# Refining an antibody Fv against a DUF721 domain-containing protein

The binder covers a mostly helical surface of a DUF721 domain-containing protein from Marinilabiliaceae, where a hydrophobic patch lies among charged side chains and short loops. All structures and binding outcomes described here are computed, not measured.

Target sequence: MERKDAQHIKSIIKEYLSQNRDLDHKMLENRVVRSWEKVIGKTVARATTNIYVYQGTLYLSINSSVMRNELLMLKDKIMQALNEEVGHQIVTAIVIR

Starting Fv: VH: EVQLQESGPSLVKPSQTLSLTCSVTGDSVTSNFWSWIRKFPGNKLEYMGYINDDGSTRYHPSLKSRISITRDTSKNQYYLQLNSVTTEDTATYYCARSPHDYWGQGTSVTVSS VL: DIVLTQSPATLSVTPGDSVSLSCRASQSVFNPLHWYQQKSHESPRLLIKYASTLESGIPSRFSGSGSGTDFTLSINSVETEDFGMYFCQQSFDKPRTFGGGTKLEIK

The predicted pose of the binder on its target:
Amino acid sequence: MERKDAQHIKSIIKEYLSQNRDLDHKMLENRVVRSWEKVIGKTVARATTNIYVYQGTLYLSINSSVMRNELLMLKDKIMQALNEEVGHQIVTAIVIR
Amino acid sequence: EVQLQESGPSLVKPSQTLSLTCSVTGDSVTSNFWSWIRKFPGNKLEYMGYINDDGSTRYHPSLKSRISITRDTSKNQYYLQLNSVTTEDTATYYCARSPHDYWGQGTSVTVSS
Amino acid sequence: DIVLTQSPATLSVTPGDSVSLSCRASQSVFNPLHWYQQKSHESPRLLIKYASTLESGIPSRFSGSGSGTDFTLSINSVETEDFGMYFCQQSFDKPRTFGGGTKLEIK
Repeated sequence: MERKDAQHIKSIIKEYLSQNRDLDHKMLENRVVRSWEKVIGKTVARATTNIYVYQGTLYLSINSSVMRNELLMLKDKIMQALNEEVGHQIVTAIVIR
Repeated sequence: EVQLQESGPSLVKPSQTLSLTCSVTGDSVTSNFWSWIRKFPGNKLEYMGYINDDGSTRYHPSLKSRISITRDTSKNQYYLQLNSVTTEDTATYYCARSPHDYWGQGTSVTVSS
Repeated sequence: DIVLTQSPATLSVTPGDSVSLSCRASQSVFNPLHWYQQKSHESPRLLIKYASTLESGIPSRFSGSGSGTDFTLSINSVETEDFGMYFCQQSFDKPRTFGGGTKLEIK
């Protein structure tokens, strides 16, 4: 039984696990987006014109300057509430436009 | 099915350390936020703190100098230590999974001489 | 700390009555406001999450409403099994806090 066969199988297993981790991470990012209305409520959600996660940053486009200013003061609280809803430390920053 | 079970002493003397264990089955202590909550005589509830999926912790400010929440991933358990207890720490202690969907049965702890 | 004020402290009713329990926050908690029931010698049981979402397995006679600072738990046609303590809890701001509770008791 050759050492090369064992290393090749180990490499295949590593690649499979990496692909599953990437999928799991994307699912968590989608859960963050889906949790936005739960955390912030319907009024703010209706004013949210765009929302997505990229590289751990949550990007929000808010079409009310009053709401945008209020949310800017609450970034850390919003981030922690979203991560607690998802059950994982997935969001590390928030950008509000 | 996720289950949580508290264990530890029911009586602790003032100035000692209260140590409790939460044993978890049906989920991993590394995959959610895991909290300690207590209910005082008179039905007041206090959220004491939690340990998150990456092992970092957050504590109630009034307890921050006395509380420690830790875990053992190999046993699938997490722990509460509360130092320098007084009779005001007498309560029923619960472990719970965030975001609030599973609670242990609770364990009654009396702090008395 | 966000203070949650529940009223009334005690509510005496006859089975079949419909009731509303109030929870008022000292500042906006937006939507993460949750309702728990606790019967004697039992652990708290989640009824409503995020102000108005009924938890799986909870009877539809329970409902929640409100946002921001004013929240209501409603029980349509109280049953004998519903007597006990009811707590609201916010999870928007740290530390997470509970209300003082409302006792629902038989008249």

HC and LC denote the binder's heavy and light chains, each numbered sequentially. At the start, LC F30 and LC F92 cover target I40, L74 and I78, while LC K94 and LC R96 pair with target E84. The HC meets the target loop from G87 to Q89. Each variant is built on the best design so far, called the working design.

## 1. LC K to R at position 94

With K changed to R at LC position 94, the binder's predicted hold on the target tightens. The lysine in CDR-L3 forms a salt bridge with target E84, whereas the arginine lies against target Q80 and hydrogen-bonds to it. Its broad guanidinium group probably suits this polar stretch of helix. The change is carried forward.

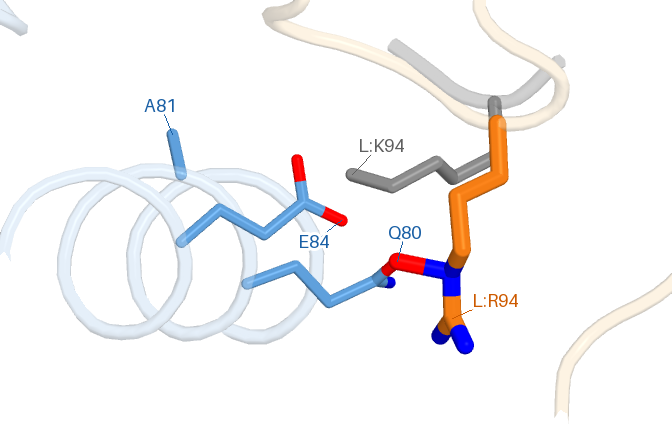
LC K to R at position 94, with the old side chain gray, the new one orange, and target Q80, A81 and E84 blue. Each close-up shows one of several predicted models, with close polar atoms joined by dashes; the text counts only contacts that most of the models share.

## 2. HC F to E at position 33

Carrying F to E at HC position 33, the binder forms a far weaker predicted interaction than the working design. The CDR-H1 ring rests on target N83, E84 and G87, but with glutamate the Fv cannot be placed reliably. Losing the ring and bringing negative charge near target E84 may both hurt. The phenylalanine stays.

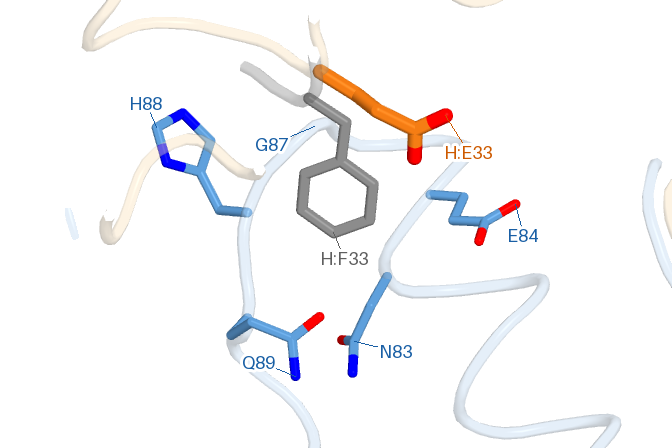
HC F to E at position 33, overlaid on the earlier pose beside target N83, E84 and G87 to Q89.

## 3. HC N to D at position 32 and S to D at position 98

Modelled binding strength with N to D at HC position 32 and S to D at HC position 98 seems far lower than for the working design. HC N32 in CDR-H1 only grazes target G87, and HC S98 in CDR-H3 has no consistent partner, so lost contacts do not explain why the variant lacks a dependable pose. Repulsion from target E84 is one possibility. Neither change is kept.

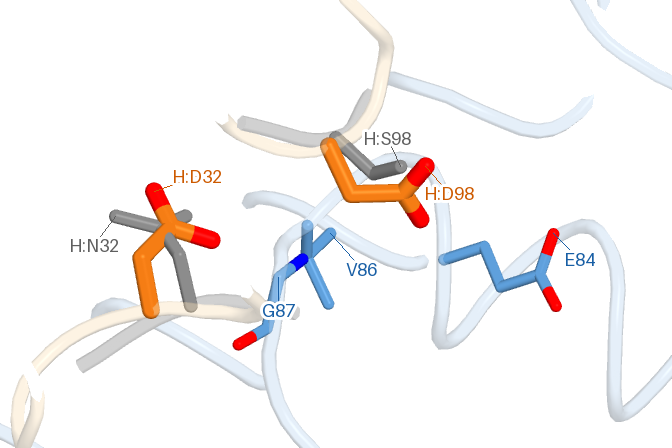
HC N to D at position 32 and S to D at position 98, overlaid on the earlier pose near target E84, V86 and G87.

## 4. LC F to M at position 92 and R to L at position 96

With F to M at LC position 92 and R to L at LC position 96, the predicted hold loosens sharply. In CDR-L3, F92 sits against target K77 and I78, and R96 forms a salt bridge with target E84. The variant has no trustworthy binding geometry. Methionine lacks the flat ring and leucine the charge, so either could be responsible. Both are discarded.

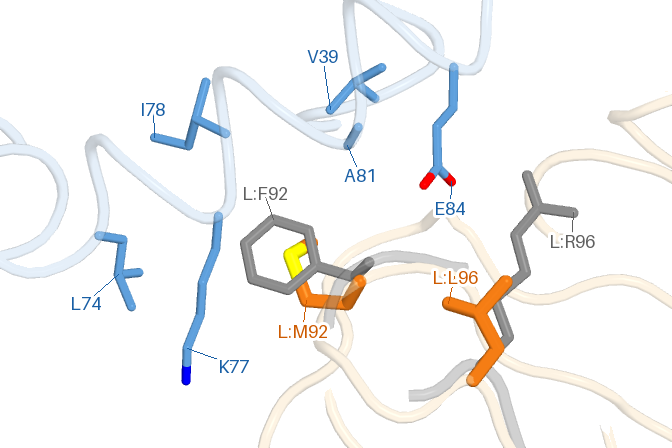
LC F to M at position 92 and R to L at position 96, overlaid on the earlier pose near target K77, I78 and E84.

## 5. HC N to D at position 52 and LC P to A at position 32

Carrying N to D at HC position 52 and P to A at LC position 32, the binder is expected to interact more strongly than the working design. In CDR-H2, the asparagine only brushes target Q89, while the aspartate settles against it with a hydrogen bond. In CDR-L1, alanine gives up most of proline's contact with target V39, and nearby LC F30 now reaches target V44. The gain could come from either site, and both changes join the working design.

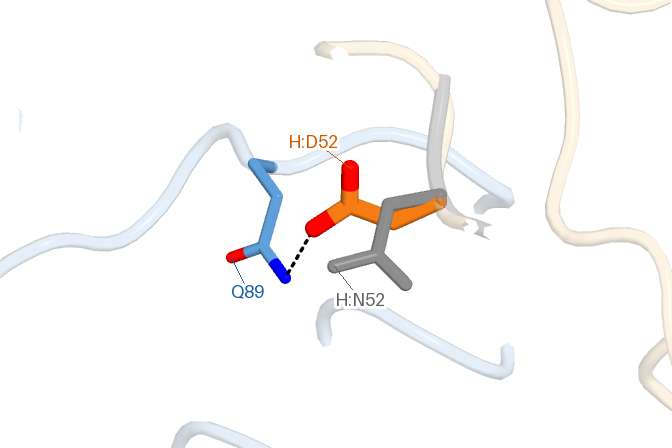
HC N to D at position 52, beside target Q89.

## 6. LC R to G at position 94

Predicted binding strength for R to G at LC position 94 falls far below that of the working design. There, the arginine now engages both target Q80 and, through a salt bridge, E84. Glycine has no side chain to do either job and may make CDR-L3 floppier, which could explain why no reliable pose emerges. The arginine remains.

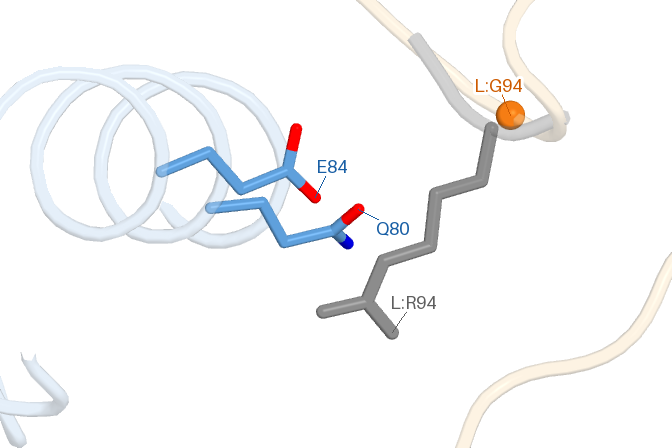
LC R to G at position 94, overlaid on the earlier pose with target Q80 and E84.

## 7. LC N to L at position 31

With N to L at LC position 31, the computed hold becomes much looser. This CDR-L1 asparagine hydrogen-bonds to the backbone of target K38, shares a main-chain hydrogen bond with V39 and leans on G41. Leucine is similar in size, but its side chain cannot hydrogen-bond, a likely reason the variant's placement is uncertain. The change is dropped.

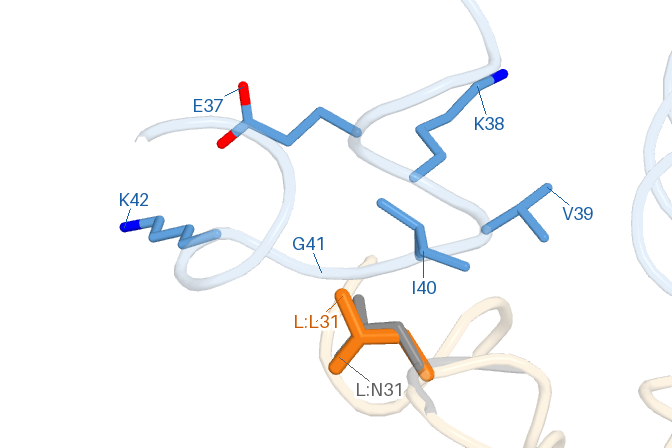
LC N to L at position 31, overlaid on the earlier pose along target E37 to K42.

## 8. HC F to L at position 33

Carrying F to L at HC position 33, the binder forms a weaker modelled interaction than the working design. Leucine still touches target E84 and G87 but misses N83, H88 and Q89. HC D52 also loses its packing against Q89, and HC D53 its bond to that residue's backbone. Hydrophobicity alone seems insufficient without the ring's reach, and phenylalanine is retained.

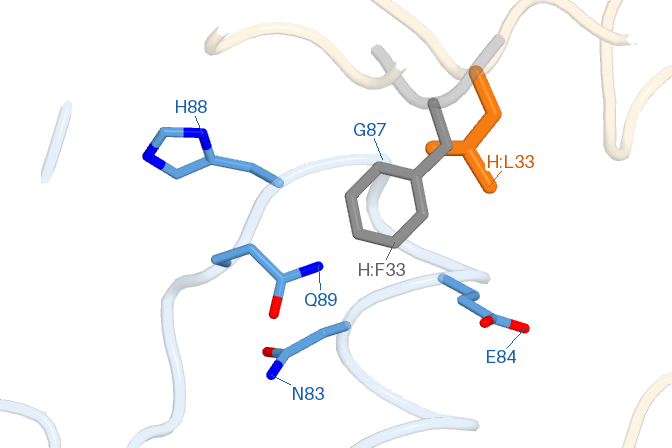
HC F to L at position 33, with target N83, E84 and G87 to Q89.

## 9. HC D to R at position 54

Computed binding strength for D to R at HC position 54 seems higher than for the working design. The CDR-H2 aspartate hardly reaches target Q89, whereas arginine lies along it and hydrogen-bonds to its backbone. A long hydrogen-bond donor appears to suit this loop better than a short acceptor. This variant becomes the working design.

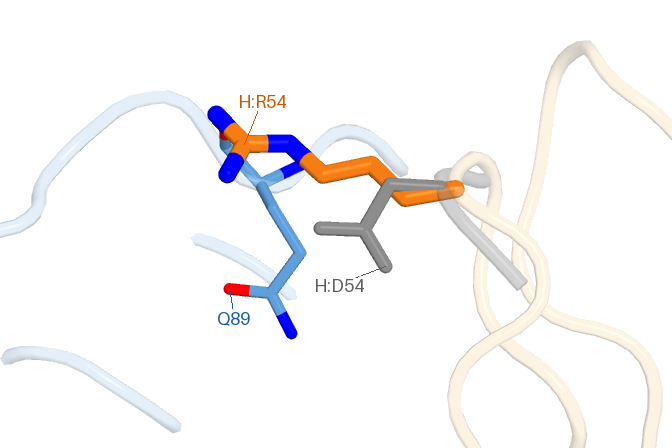
HC D to R at position 54, beside target Q89.

## 10. LC F to V at position 30

With F to V at LC position 30, the predicted hold slackens greatly. Phenylalanine spans target I40, V44 and L74, but valine reaches only I40. LC N31 loses its main-chain bond to target V39, CDR-L3 loses packing against target K77 and I78, and LC K49 comes close to the like-charged target K38. Underfilling the hydrophobic patch seems to unsettle the wider LC interface. The change is set aside.

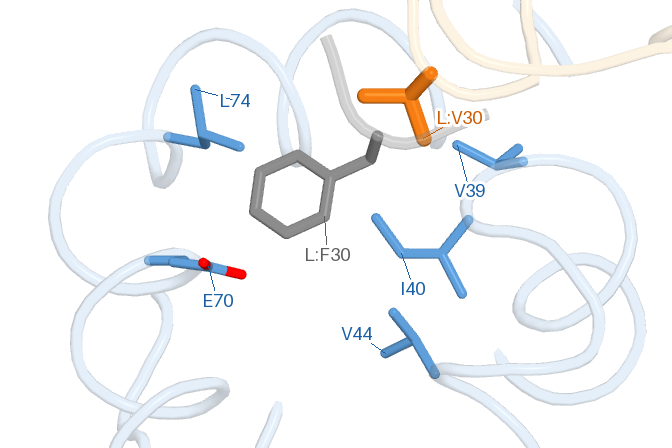
LC F to V at position 30, facing target I40, V44 and L74.

## 11. LC N to Y at position 31 and R to Q at position 96

Carrying N to Y at LC position 31 and R to Q at LC position 96, the binder is predicted to interact far more weakly than the working design. Tyrosine touches target I40 and G41 but forfeits the backbone bonds to K38 and V39, and LC F30 slips off target V44. Glutamine reduces the salt bridge with target E84 to a hydrogen bond. Either change could account for the decline, and neither is adopted.

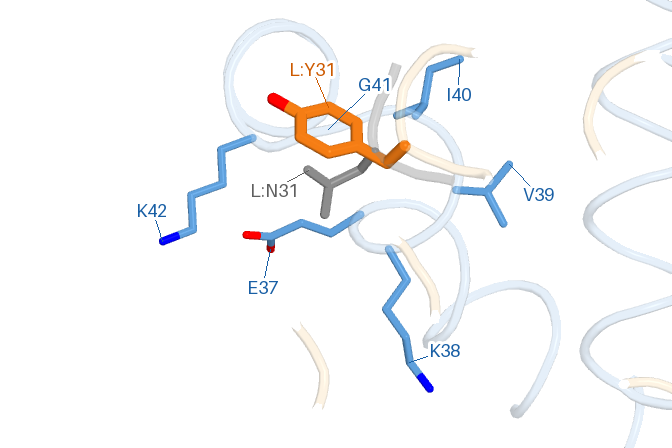
LC N to Y at position 31, along target E37 to K42.

## 12. HC D to S at position 52

Expected binding strength for D to S at HC position 52 seems about level with the working design. Serine preserves the packing and hydrogen bond with target Q89, and HC S56 gains a bond to the same residue. This suggests that hydrogen bonding matters more here than negative charge. The working design keeps its aspartate.

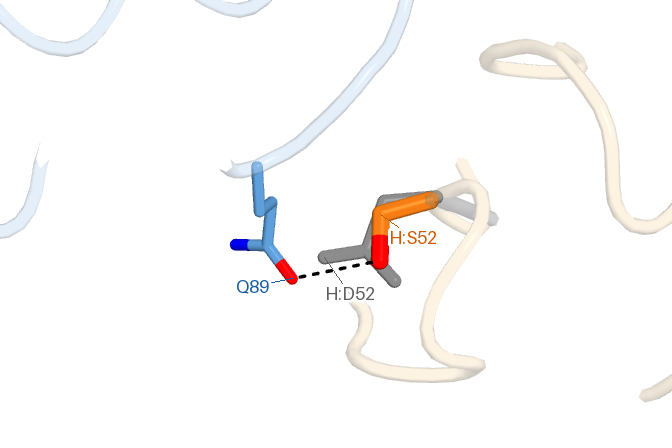
HC D to S at position 52, beside target Q89.

## 13. LC F to Y at position 92

With F to Y at LC position 92, the modelled hold loosens drastically. Phenylalanine nestles against target L74, K77 and I78. With tyrosine the Fv adopts a different pose, in which this residue meets target H25, H88, Q89 and I90. The original, largely nonpolar site may not accommodate a hydroxyl, and the new contacts apparently do not compensate. The working design is unchanged.

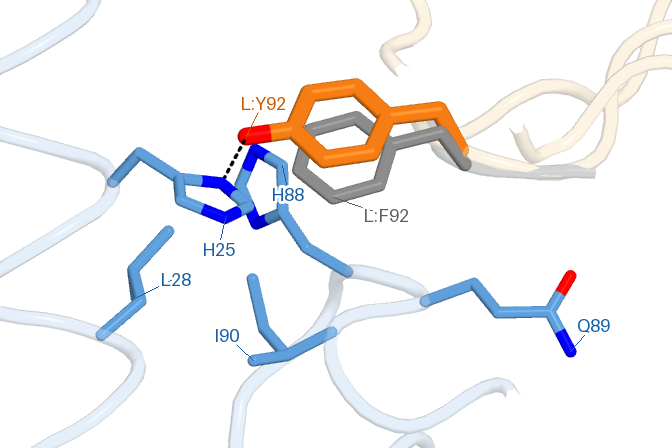
LC F to Y at position 92, with the old binder overlaid on the new pose near target H25, L28 and H88 to I90.

## 14. HC F to K at position 33 and LC D to I at position 93

Carrying F to K at HC position 33 and D to I at LC position 93, the binder forms a much weaker computed interaction than the working design. Lysine gains a salt bridge and a backbone hydrogen bond with target E84, but the ring's broad packing disappears. HC D52 lets go of target Q89, and HC D53 no longer rests on H88. In CDR-L3, isoleucine still touches target K77 but cannot pair with its charge. The losses appear to outweigh the gains, and both changes are dropped.

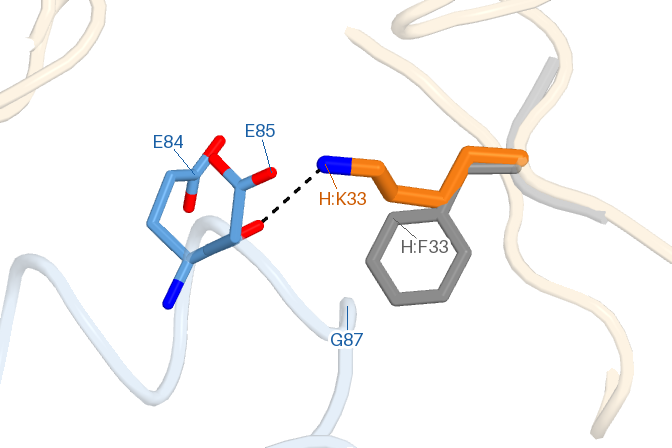
HC F to K at position 33, with the old binder overlaid on the new pose near target E84, E85 and G87.

## 15. LC F to W at position 30 and A to V at position 32

Predicted binding strength with F to W at LC position 30 and A to V at LC position 32 is far lower than for the working design. Tryptophan keeps phenylalanine's partners and adds target E70 and L71, while valine, like alanine, only skims target V39. However, LC N31 loses its bond to target V39 and its contact with G41, LC F92 leaves target I78, and LC K49 approaches target K38. Extra bulk at either position may displace the neighboring residues. Neither change is kept.

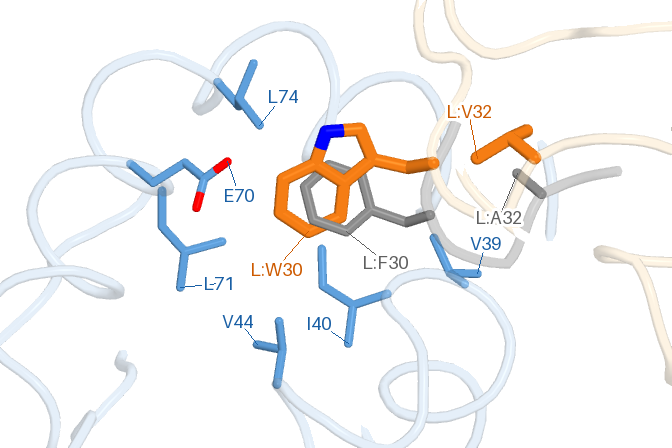
LC F to W at position 30 and A to V at position 32, with target V39, I40, V44, E70, L71 and L74.

## The resulting design

Variant 9 is the best overall and is predicted to bind far better than the starting Fv. Its HC carries N to D at position 52 and D to R at position 54. Its LC carries P to A at position 32 and K to R at position 94.

Final Fv: VH: EVQLQESGPSLVKPSQTLSLTCSVTGDSVTSNFWSWIRKFPGNKLEYMGYIDDRGSTRYHPSLKSRISITRDTSKNQYYLQLNSVTTEDTATYYCARSPHDYWGQGTSVTVSS VL: DIVLTQSPATLSVTPGDSVSLSCRASQSVFNALHWYQQKSHESPRLLIKYASTLESGIPSRFSGSGSGTDFTLSINSVETEDFGMYFCQQSFDRPRTFGGGTKLEIK

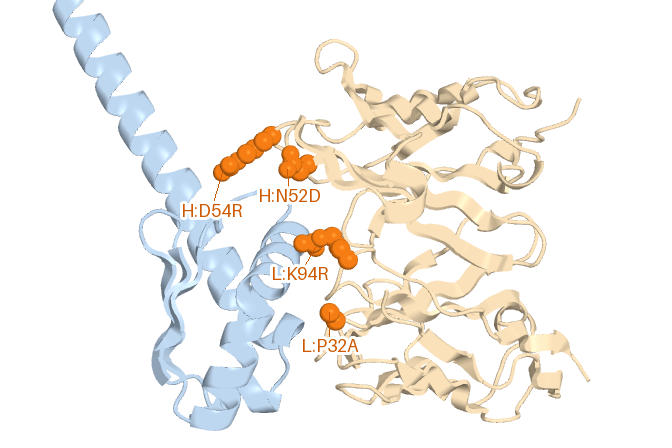
The whole final complex, with the target pale blue, the binder pale orange and the side chains that differ from the start as orange spheres.

## What this target wants from a binder

The predictions favor phenylalanine at LC 30 and LC 92, over the hydrophobic surface of target I40, V44, L74 and I78, and at HC 33, where the target helix runs into the G87 to Q89 loop.

Around these rings, they favor matched polar partners. LC N31 bonds to the target backbone, and arginines at LC 94 and HC 54 reach target Q80 and Q89 respectively. At HC 52, either aspartate or serine serves as a small hydrogen-bonding partner for target Q89. The salt bridges from LC D93 to target K77 and from LC R96 to target E84 look worth keeping, though neither position is tested alone.

The predictions argue against shrinking the rings at LC 30 and HC 33, adding a hydroxyl at LC 92, or removing the polar side chains at LC 31 and LC 94. Charge at HC 33, paired aspartates at HC 32 and HC 98, and combined extra bulk at LC 30 and LC 32 are also disfavored. A new contact seems to help only when the surrounding interface stays in place.